Client: The target is the mitochondrial pentatricopeptide repeat-containing protein of Capsicum baccatum.

Target sequence: MHRTVMNRLCKSGHTQKALSLLRLMEQENTKPDVYKYNIVIDALCKDANLHAAINLMNEMKQKGIPPDVVTYSSLIDGLCKLGQCEKVRTLFFEMVNLNIYPNVNTFNILIDGLCKEMKVQDAEEVMKHMV

Starting minibinder: SMADMPPADQKEMRKNLKKAEKILNSIEKLLDELAPTMSLSSLKRLLDIAQIILVIAQLVGQDASYAERLIAQAERAIAEAEQ

Structure prediction before any mutation:
């Protein structure tokens, strides 16, 4: 029940309402699982609110709900789209060091996002050398 | 490892790594000429990207030599810029 409602809210752009539902579960002594956290984290990343998404992942850790490959992939995708390569590297190495094996989707997000960033870098460097 | 993936995923991964290899090779050809004039932040960003590609290729058991070459090249350029 909660998963379906949260999914609909995120797809319709009501991320704050999905977060409020997550908080309501906690008030009813229902511990959210990783899947419910991932729905909200992904919605926050798509809203480009990466600060809130990272804070929510840290909350998961503090509550003993380990982030999984979906958690990291959502954050990496959001960071790639903002061109924050150092943060992408940090999260990717963290997931590998924690033995959270990247799946094909994770690798595709990284390769495609980083390749686009490199192409922009090439154009910028050529422009600097034009007279 | 690449062999641990379904065949469709293996094909897609090989395609994406080949794309990355082509881009990194193109940058390698230009970097010695451009590096003296590149910003330190641009060089460090390139190093971050190459390091990520290296680990991906290693994790799936594919050739990573192109990424290793670019990393060494970028590290030399960064060291020069920091002097």
């Amino acid at each position: 029940m909660h998963r379906t409602v949260m999914n609909r809210l995120c797809k319709s752009g009501h991320t704050q309402k999905a977060l409020s539902l997550l908080r309501l579960m906690e008030q009813e002594n229902t511990k959210p699982d990783v899947y419910k956290y991932n729905i909200v984290i992904d919605a926050l990343c798509k809203d480009a609110n990466l600060h809130a998404a990272i804070n929510l992942m840290n909350e998961m850790k503090q509550k003993g709900i380990p982030p999984d490959v979906v958690t990291y992939s959502s954050l990496i995708d959001g960071l790639c789209k903002l061109g924050q390569c150092e943060k992408v590297r940090t999260l990717f190495f963290e997931m590998v060091n924690l033995n959270i094996y990247p799946n094909v989707n994770t690798f595709n997000i990284l390769i495609d996002g980083l390749c686009k960033e490199m192409k922009v870098q090439d154009a910028e460097e050529v422009m600097k050398h034009m007279v | 490892s690449m062999a641990d993936m379904p065949p469709a995923d293996q094909k897609e991964m090989r395609k994406n790594l080949k794309k990355a290899e082509k881009i990194l090779n193109s940058i390698e050809k230009l970097l010695d000429e451009l590096a003296p004039t590149m910003s330190l932040s641009s060089l460090k960003r390139l190093l971050d990207i190459a390091q990520i590609i290296l680990v991906i290729a290693q994790l799936v058991g594919q050739d990573a030599s192109y990424a290793e070459r670019l990393i060494a090249q970028a590290e030399r350029a960064i060291a020069e810029a920091e002097q």

Consultant: All structures and outcomes here come from computation, not from measurement.

Client: The first trial is I49L. In the binder's second helix, I49 touches target C85, L114, E117 and M118. What happens?

Consultant: The predicted effect is negative, so the starting design remains the incumbent. Leucine meets the same residues, and the contacts don't explain the loss.

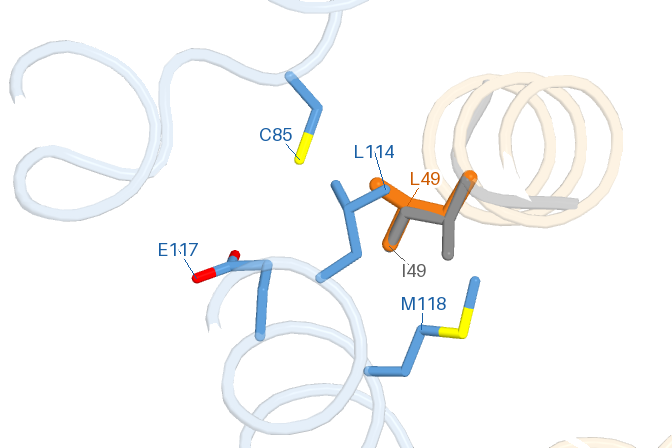
I49L beside target C85, L114, E117 and M118, with the old side chain gray, the new one orange and target residues blue. In every panel, a dashed line is a polar contact in that particular model; the text counts only contacts that most of the models share.

Client: What about D9M/L24I/L34N/L59Y? In the first helix, D9, L24 and L34 touch target V104, M118 and H129, respectively. In the second, L59 meets target P102 and F107 and makes a backbone hydrogen bond with Y101.

Consultant: The set is computed to be strongly unfavorable. M9 and I24 hold no steady contact, N34 only grazes target E125, and Y59 rests against target Y101 without the bond. Lost packing probably matters, but no substitution can be singled out.

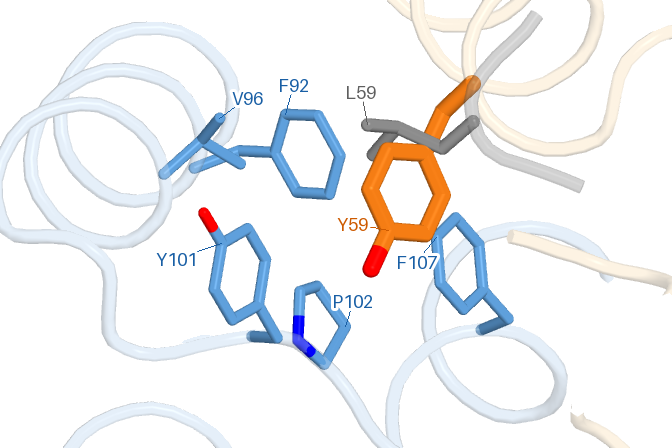
L59Y near target F92, V96, Y101, P102 and F107.

Client: And M5L/I52L? Loop residue M5 touches target V104 and F107, while I52, in the second helix, sits among target V88, R89, F92, L110 and L114.

Consultant: The predicted effect is strongly negative. L5 loses target F107, and L52 loses V88 and L110. Leucine may fit these hydrophobic surfaces less well, though either substitution could be responsible.

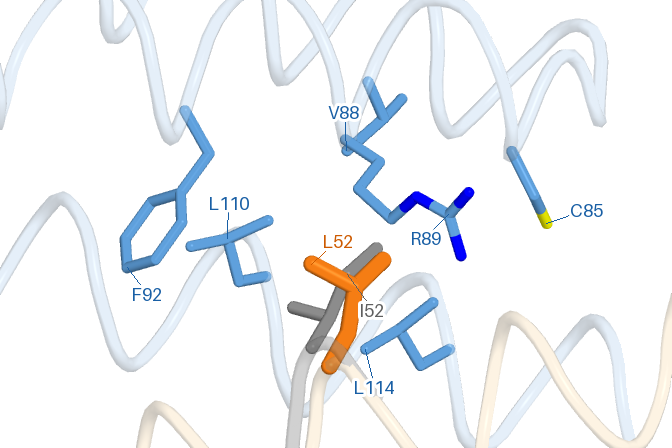
I52L among target V88, R89, F92, L110 and L114.

Client: How does V55K/V60I fare? In the second helix, V55 lies against target F92 and F93, and V60 against F107.

Consultant: It is computed to be favorable and becomes the incumbent. Both positions keep their aromatic partners. Binder D48 and Q51 gain contacts with target E86 and R89, respectively, while binder I52 loses L110 and L59 loses P102. These exchanges leave the cause unclear.

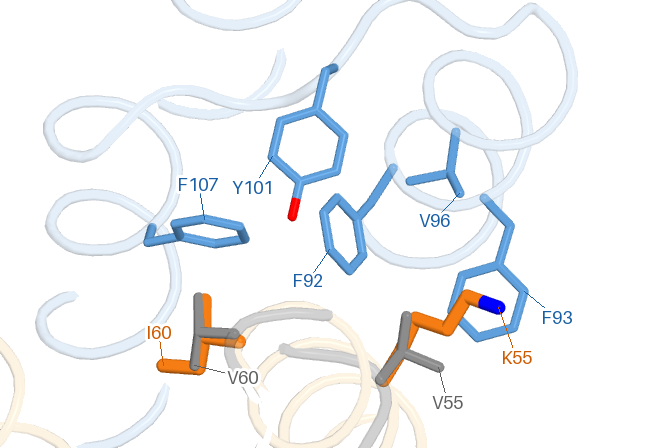
V55K/V60I beside target F92, F93 and F107.

Client: Next is N16D, in the first helix. N16 hydrogen-bonds to target N108 and touches I111.

Consultant: Here the predicted effect is negative. Aspartate keeps I111 but loses the bond, which suggests the site prefers a neutral amide that can donate a hydrogen bond.

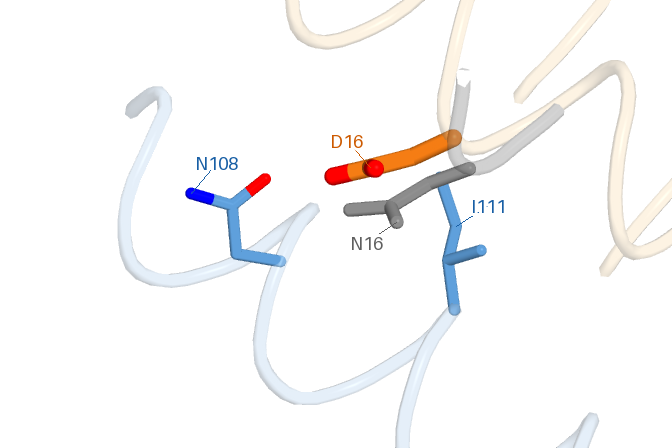
N16D beside target N108 and I111.

Client: What of I52V/K55I? I52 now touches target V88, R89, F92 and L114, and K55 touches F92 and F93.

Consultant: The pair is computed to be about neutral, so the incumbent stays. V52 gives up target V88, and I55 keeps both rings. Valine branches near the backbone like isoleucine, which may be why position 52 tolerates it here.

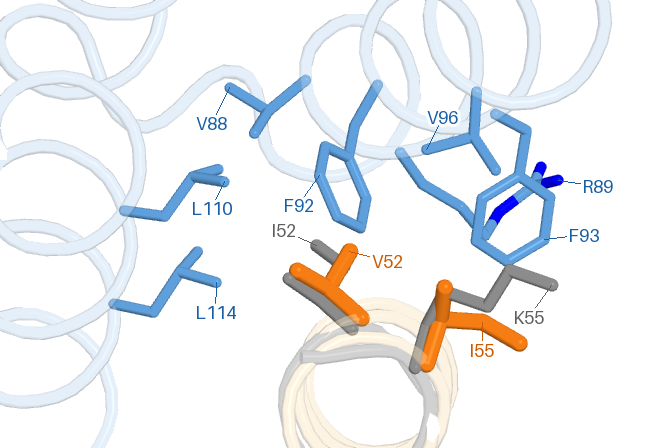
I52V/K55I near target V88, R89, F92, F93 and L114.

Client: And N16F, replacing the asparagine that bonds to target N108 and touches I111?

Consultant: It is computed to be strongly unfavorable. The ring reaches target I111, L114, C115 and M118, but binder positions 16 and 12 both lose their hydrogen bonds to N108. Broader hydrophobic contact apparently cannot replace that polar pairing, in line with N16D.

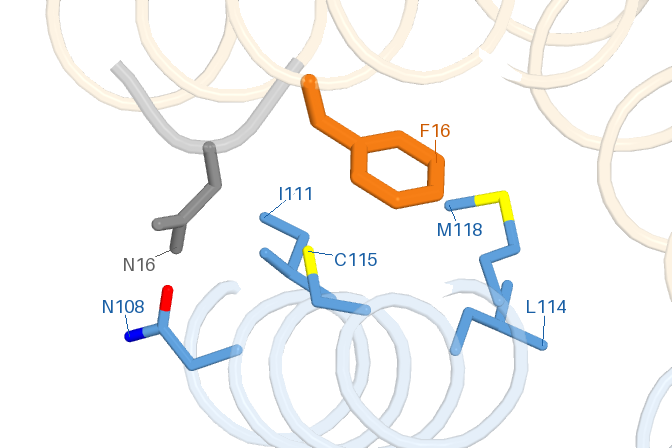
N16F near target N108, I111, L114, C115 and M118.

Client: K55V restores the original residue where lysine lies against target F92 and F93. What follows?

Consultant: The predicted effect is roughly neutral, and K55 stays. Valine touches the same rings, so the charge seems unnecessary. Since this variant is the starting design with only V60I, that substitution probably supplies the earlier gain.

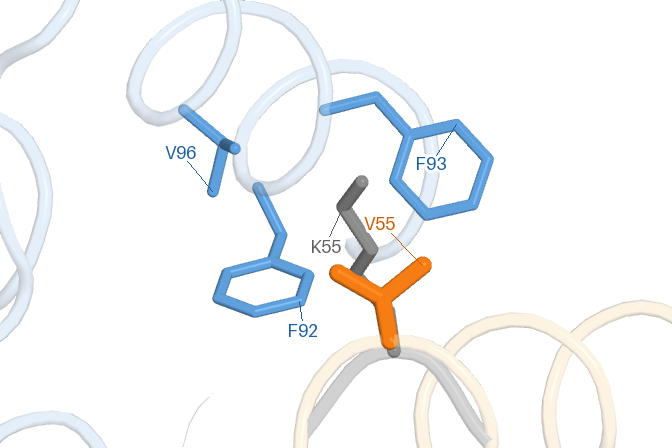
K55V beside target F92, F93 and V96.

Client: How about S1L/L59A? At the binder's tip, S1 grazes target Y101. L59 touches target F92, V96 and F107, with a backbone hydrogen bond to Y101.

Consultant: The predicted effect is strongly negative, and the binder cannot be placed with confidence. Trimming leucine plausibly removes a hydrophobic anchor, although S1L may contribute.

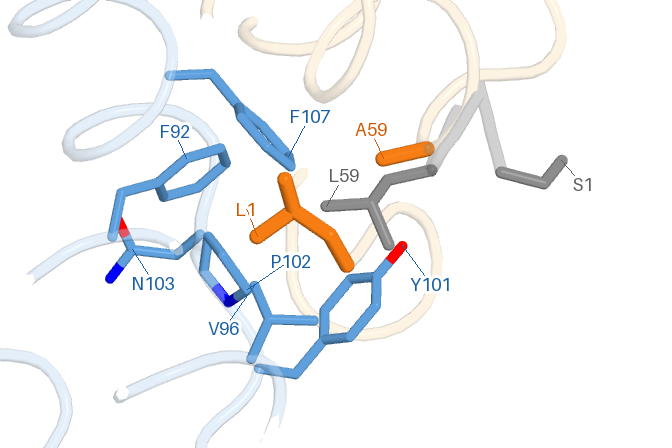
S1L/L59A laid onto the earlier design's pose, near target F92, V96, Y101 and F107.

Client: And I52K, where isoleucine meets target V88, R89, F92 and L114?

Consultant: That is computed to be strongly unfavorable, with no reliable binding arrangement. Lysine would put a positive charge in a largely hydrophobic site beside target R89, which is probably costly.

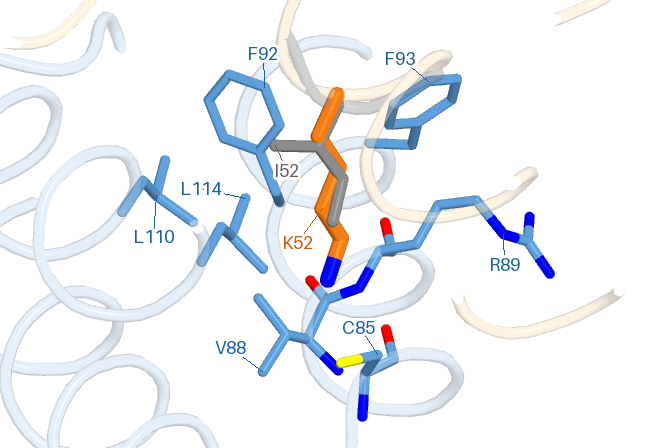
I52K laid onto the earlier design's pose, among target V88, R89, F92 and L114.

Client: Next is S26K/P36G/R45K/D48T. S26 and P36, in the first helix, have no steady target contact. In the second, R45 forms a salt bridge with target E117, and D48 with R89. Both touch target C85, and D48 also meets E86.

Consultant: The predicted effect is positive, and all four enter the incumbent. K26 and G36 stay out of steady contact, while K45 keeps its bridge but leaves C85. T48 trades its bridge for hydrogen bonds to target E86 and R89, and binder Q51 also bonds to R89. Removing a negative charge beside E86 may help, but this trial doesn't isolate that.

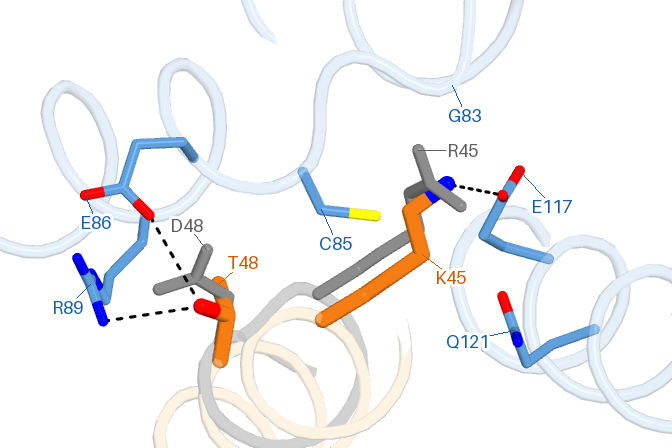
R45K/D48T near target C85, E86, R89 and E117.

Client: What does L54A do? L54 is in the second helix and has no lasting contact with the target.

Consultant: It is computed to be favorable and is carried forward. Alanine has no steady contact either. Elsewhere, binder E12 gains packing against target V104 and N108, and binder K19 against I111, while some other contacts disappear. The effect is presumably indirect.

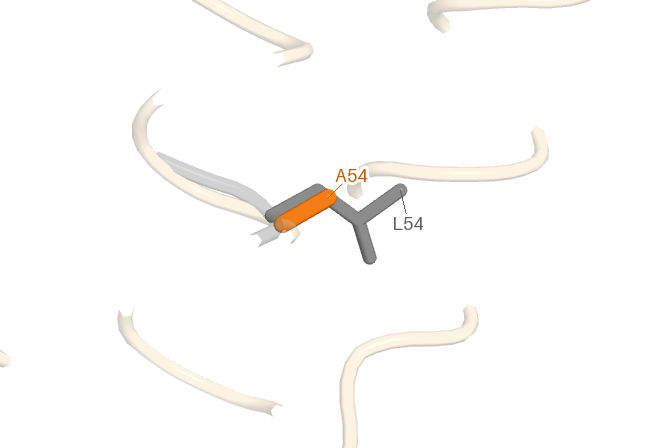
L54A, with no target residue close enough to be drawn.

Client: And E12R/L34F/M38L/L59R? In the first helix, E12 touches target V104 and bonds to N108. L34 meets target H129, and loop residue M38 meets E125. L59 contacts target F92, V96, Y101, P102 and F107.

Consultant: The combination is computed to be unfavorable. F34 adds target E125 and L38 retains it, but R12 keeps only V104, and R59 only V96 and Y101. Binder N16 also loses its bond to N108. The losses around N108 and position 59 probably outweigh the gains.

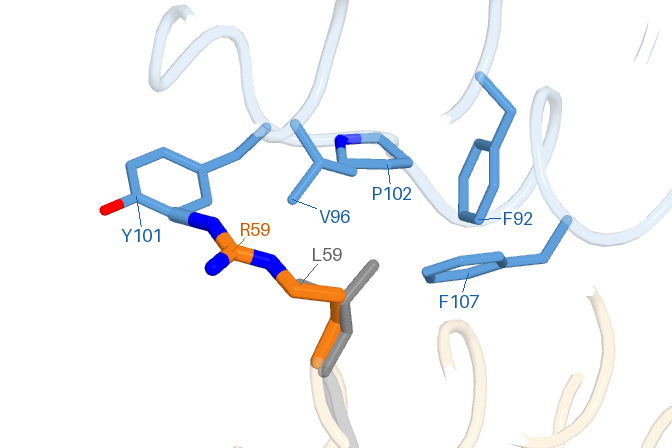
L59R near target F92, V96, Y101, P102 and F107.

Client: What about M5R/L59K? M5 now just brushes target F107, and L59 occupies the same patch around F92, Y101 and F107.

Consultant: The predicted effect is strongly negative, and the binder shifts. R5 meets target Y101, K59 touches target V96 and bonds to N99, and binder E12 loses its bond to N108. A charge at 59 again seems ill suited, though it doesn't come alone.

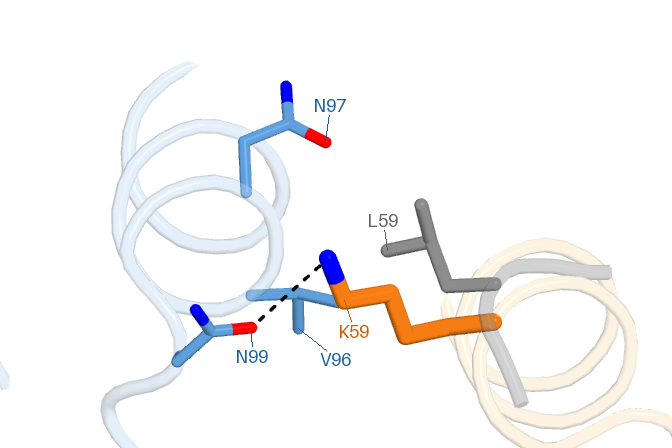
L59K with the old binder laid onto the new pose, near target V96, N97 and N99.

Client: And D9T, where the first-helix aspartate touches target V104?

Consultant: It is computed to be about neutral, leaving the incumbent in place. Threonine also touches V104, so that contact seems not to need a charge.

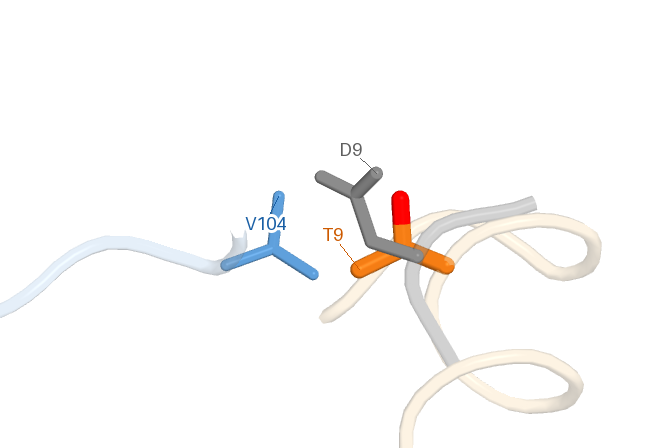
D9T beside target V104.

Client: How does E12Q/Q51N/K55G/L59K fare? E12 bonds to target N108, and Q51, in the second helix, to R89. K55 lies on target F92 and F93, and L59 on the patch around F92, Y101 and F107.

Consultant: The predicted effect is strongly negative, and no dependable placement emerges. Glycine removes side-chain packing and may loosen the helix, while lysine brings charge to a hydrophobic patch, but the four contributions cannot be separated.

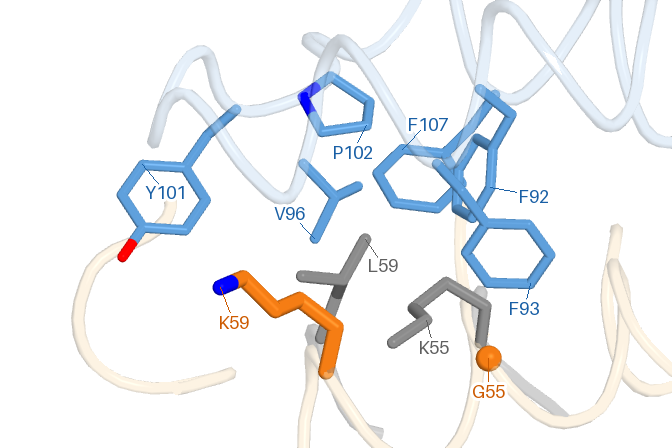
K55G/L59K near target F92, F93, V96, Y101, P102 and F107.

Client: Which design is best overall?

Consultant: The one carrying S26K/P36G/R45K/D48T/L54A/V55K/V60I. It is computed to be far more favorable than the start, with a confidently predicted interface.

Final sequence: SMADMPPADQKEMRKNLKKAEKILNKIEKLLDELAGTMSLSSLKKLLTIAQIIAKIAQLIGQDASYAERLIAQAERAIAEAEQ

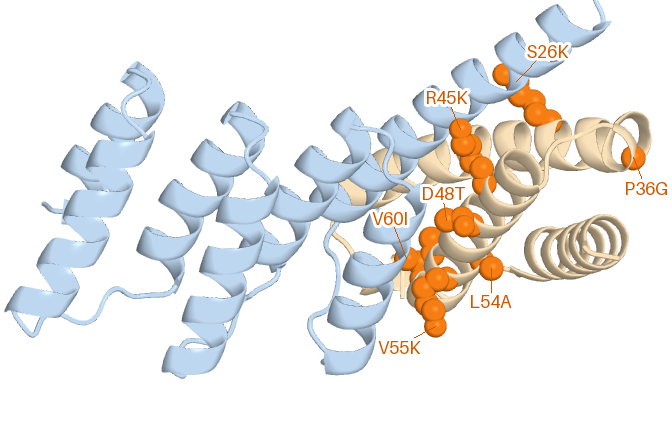
The whole final complex, with the target pale blue, the binder pale orange and side chains that differ from the start as orange spheres.

Client: What does this target want from a binder?

Consultant: The predictions favor an aliphatic face on the second helix, with binder I49, I52, I56, L59 and I60 covering the target around F92, F107, I111, L114 and M118. Isoleucine is preferred to leucine at 49, and probably to valine at 60. Position 55 accepts lysine, valine or isoleucine against target F92 and F93.

Around that face, they favor matched polar groups: binder E12 and N16 for target N108, T48 for target E86 and R89, Q51 for R89, and positive side chains at 19 and 45 for target D112 and E117.

They argue against lysine at 52 and against aspartate or phenylalanine at 16. Every variant with a small, aromatic or positively charged residue at 59 also fares worse, though always alongside other substitutions, so the predictions favor keeping leucine there.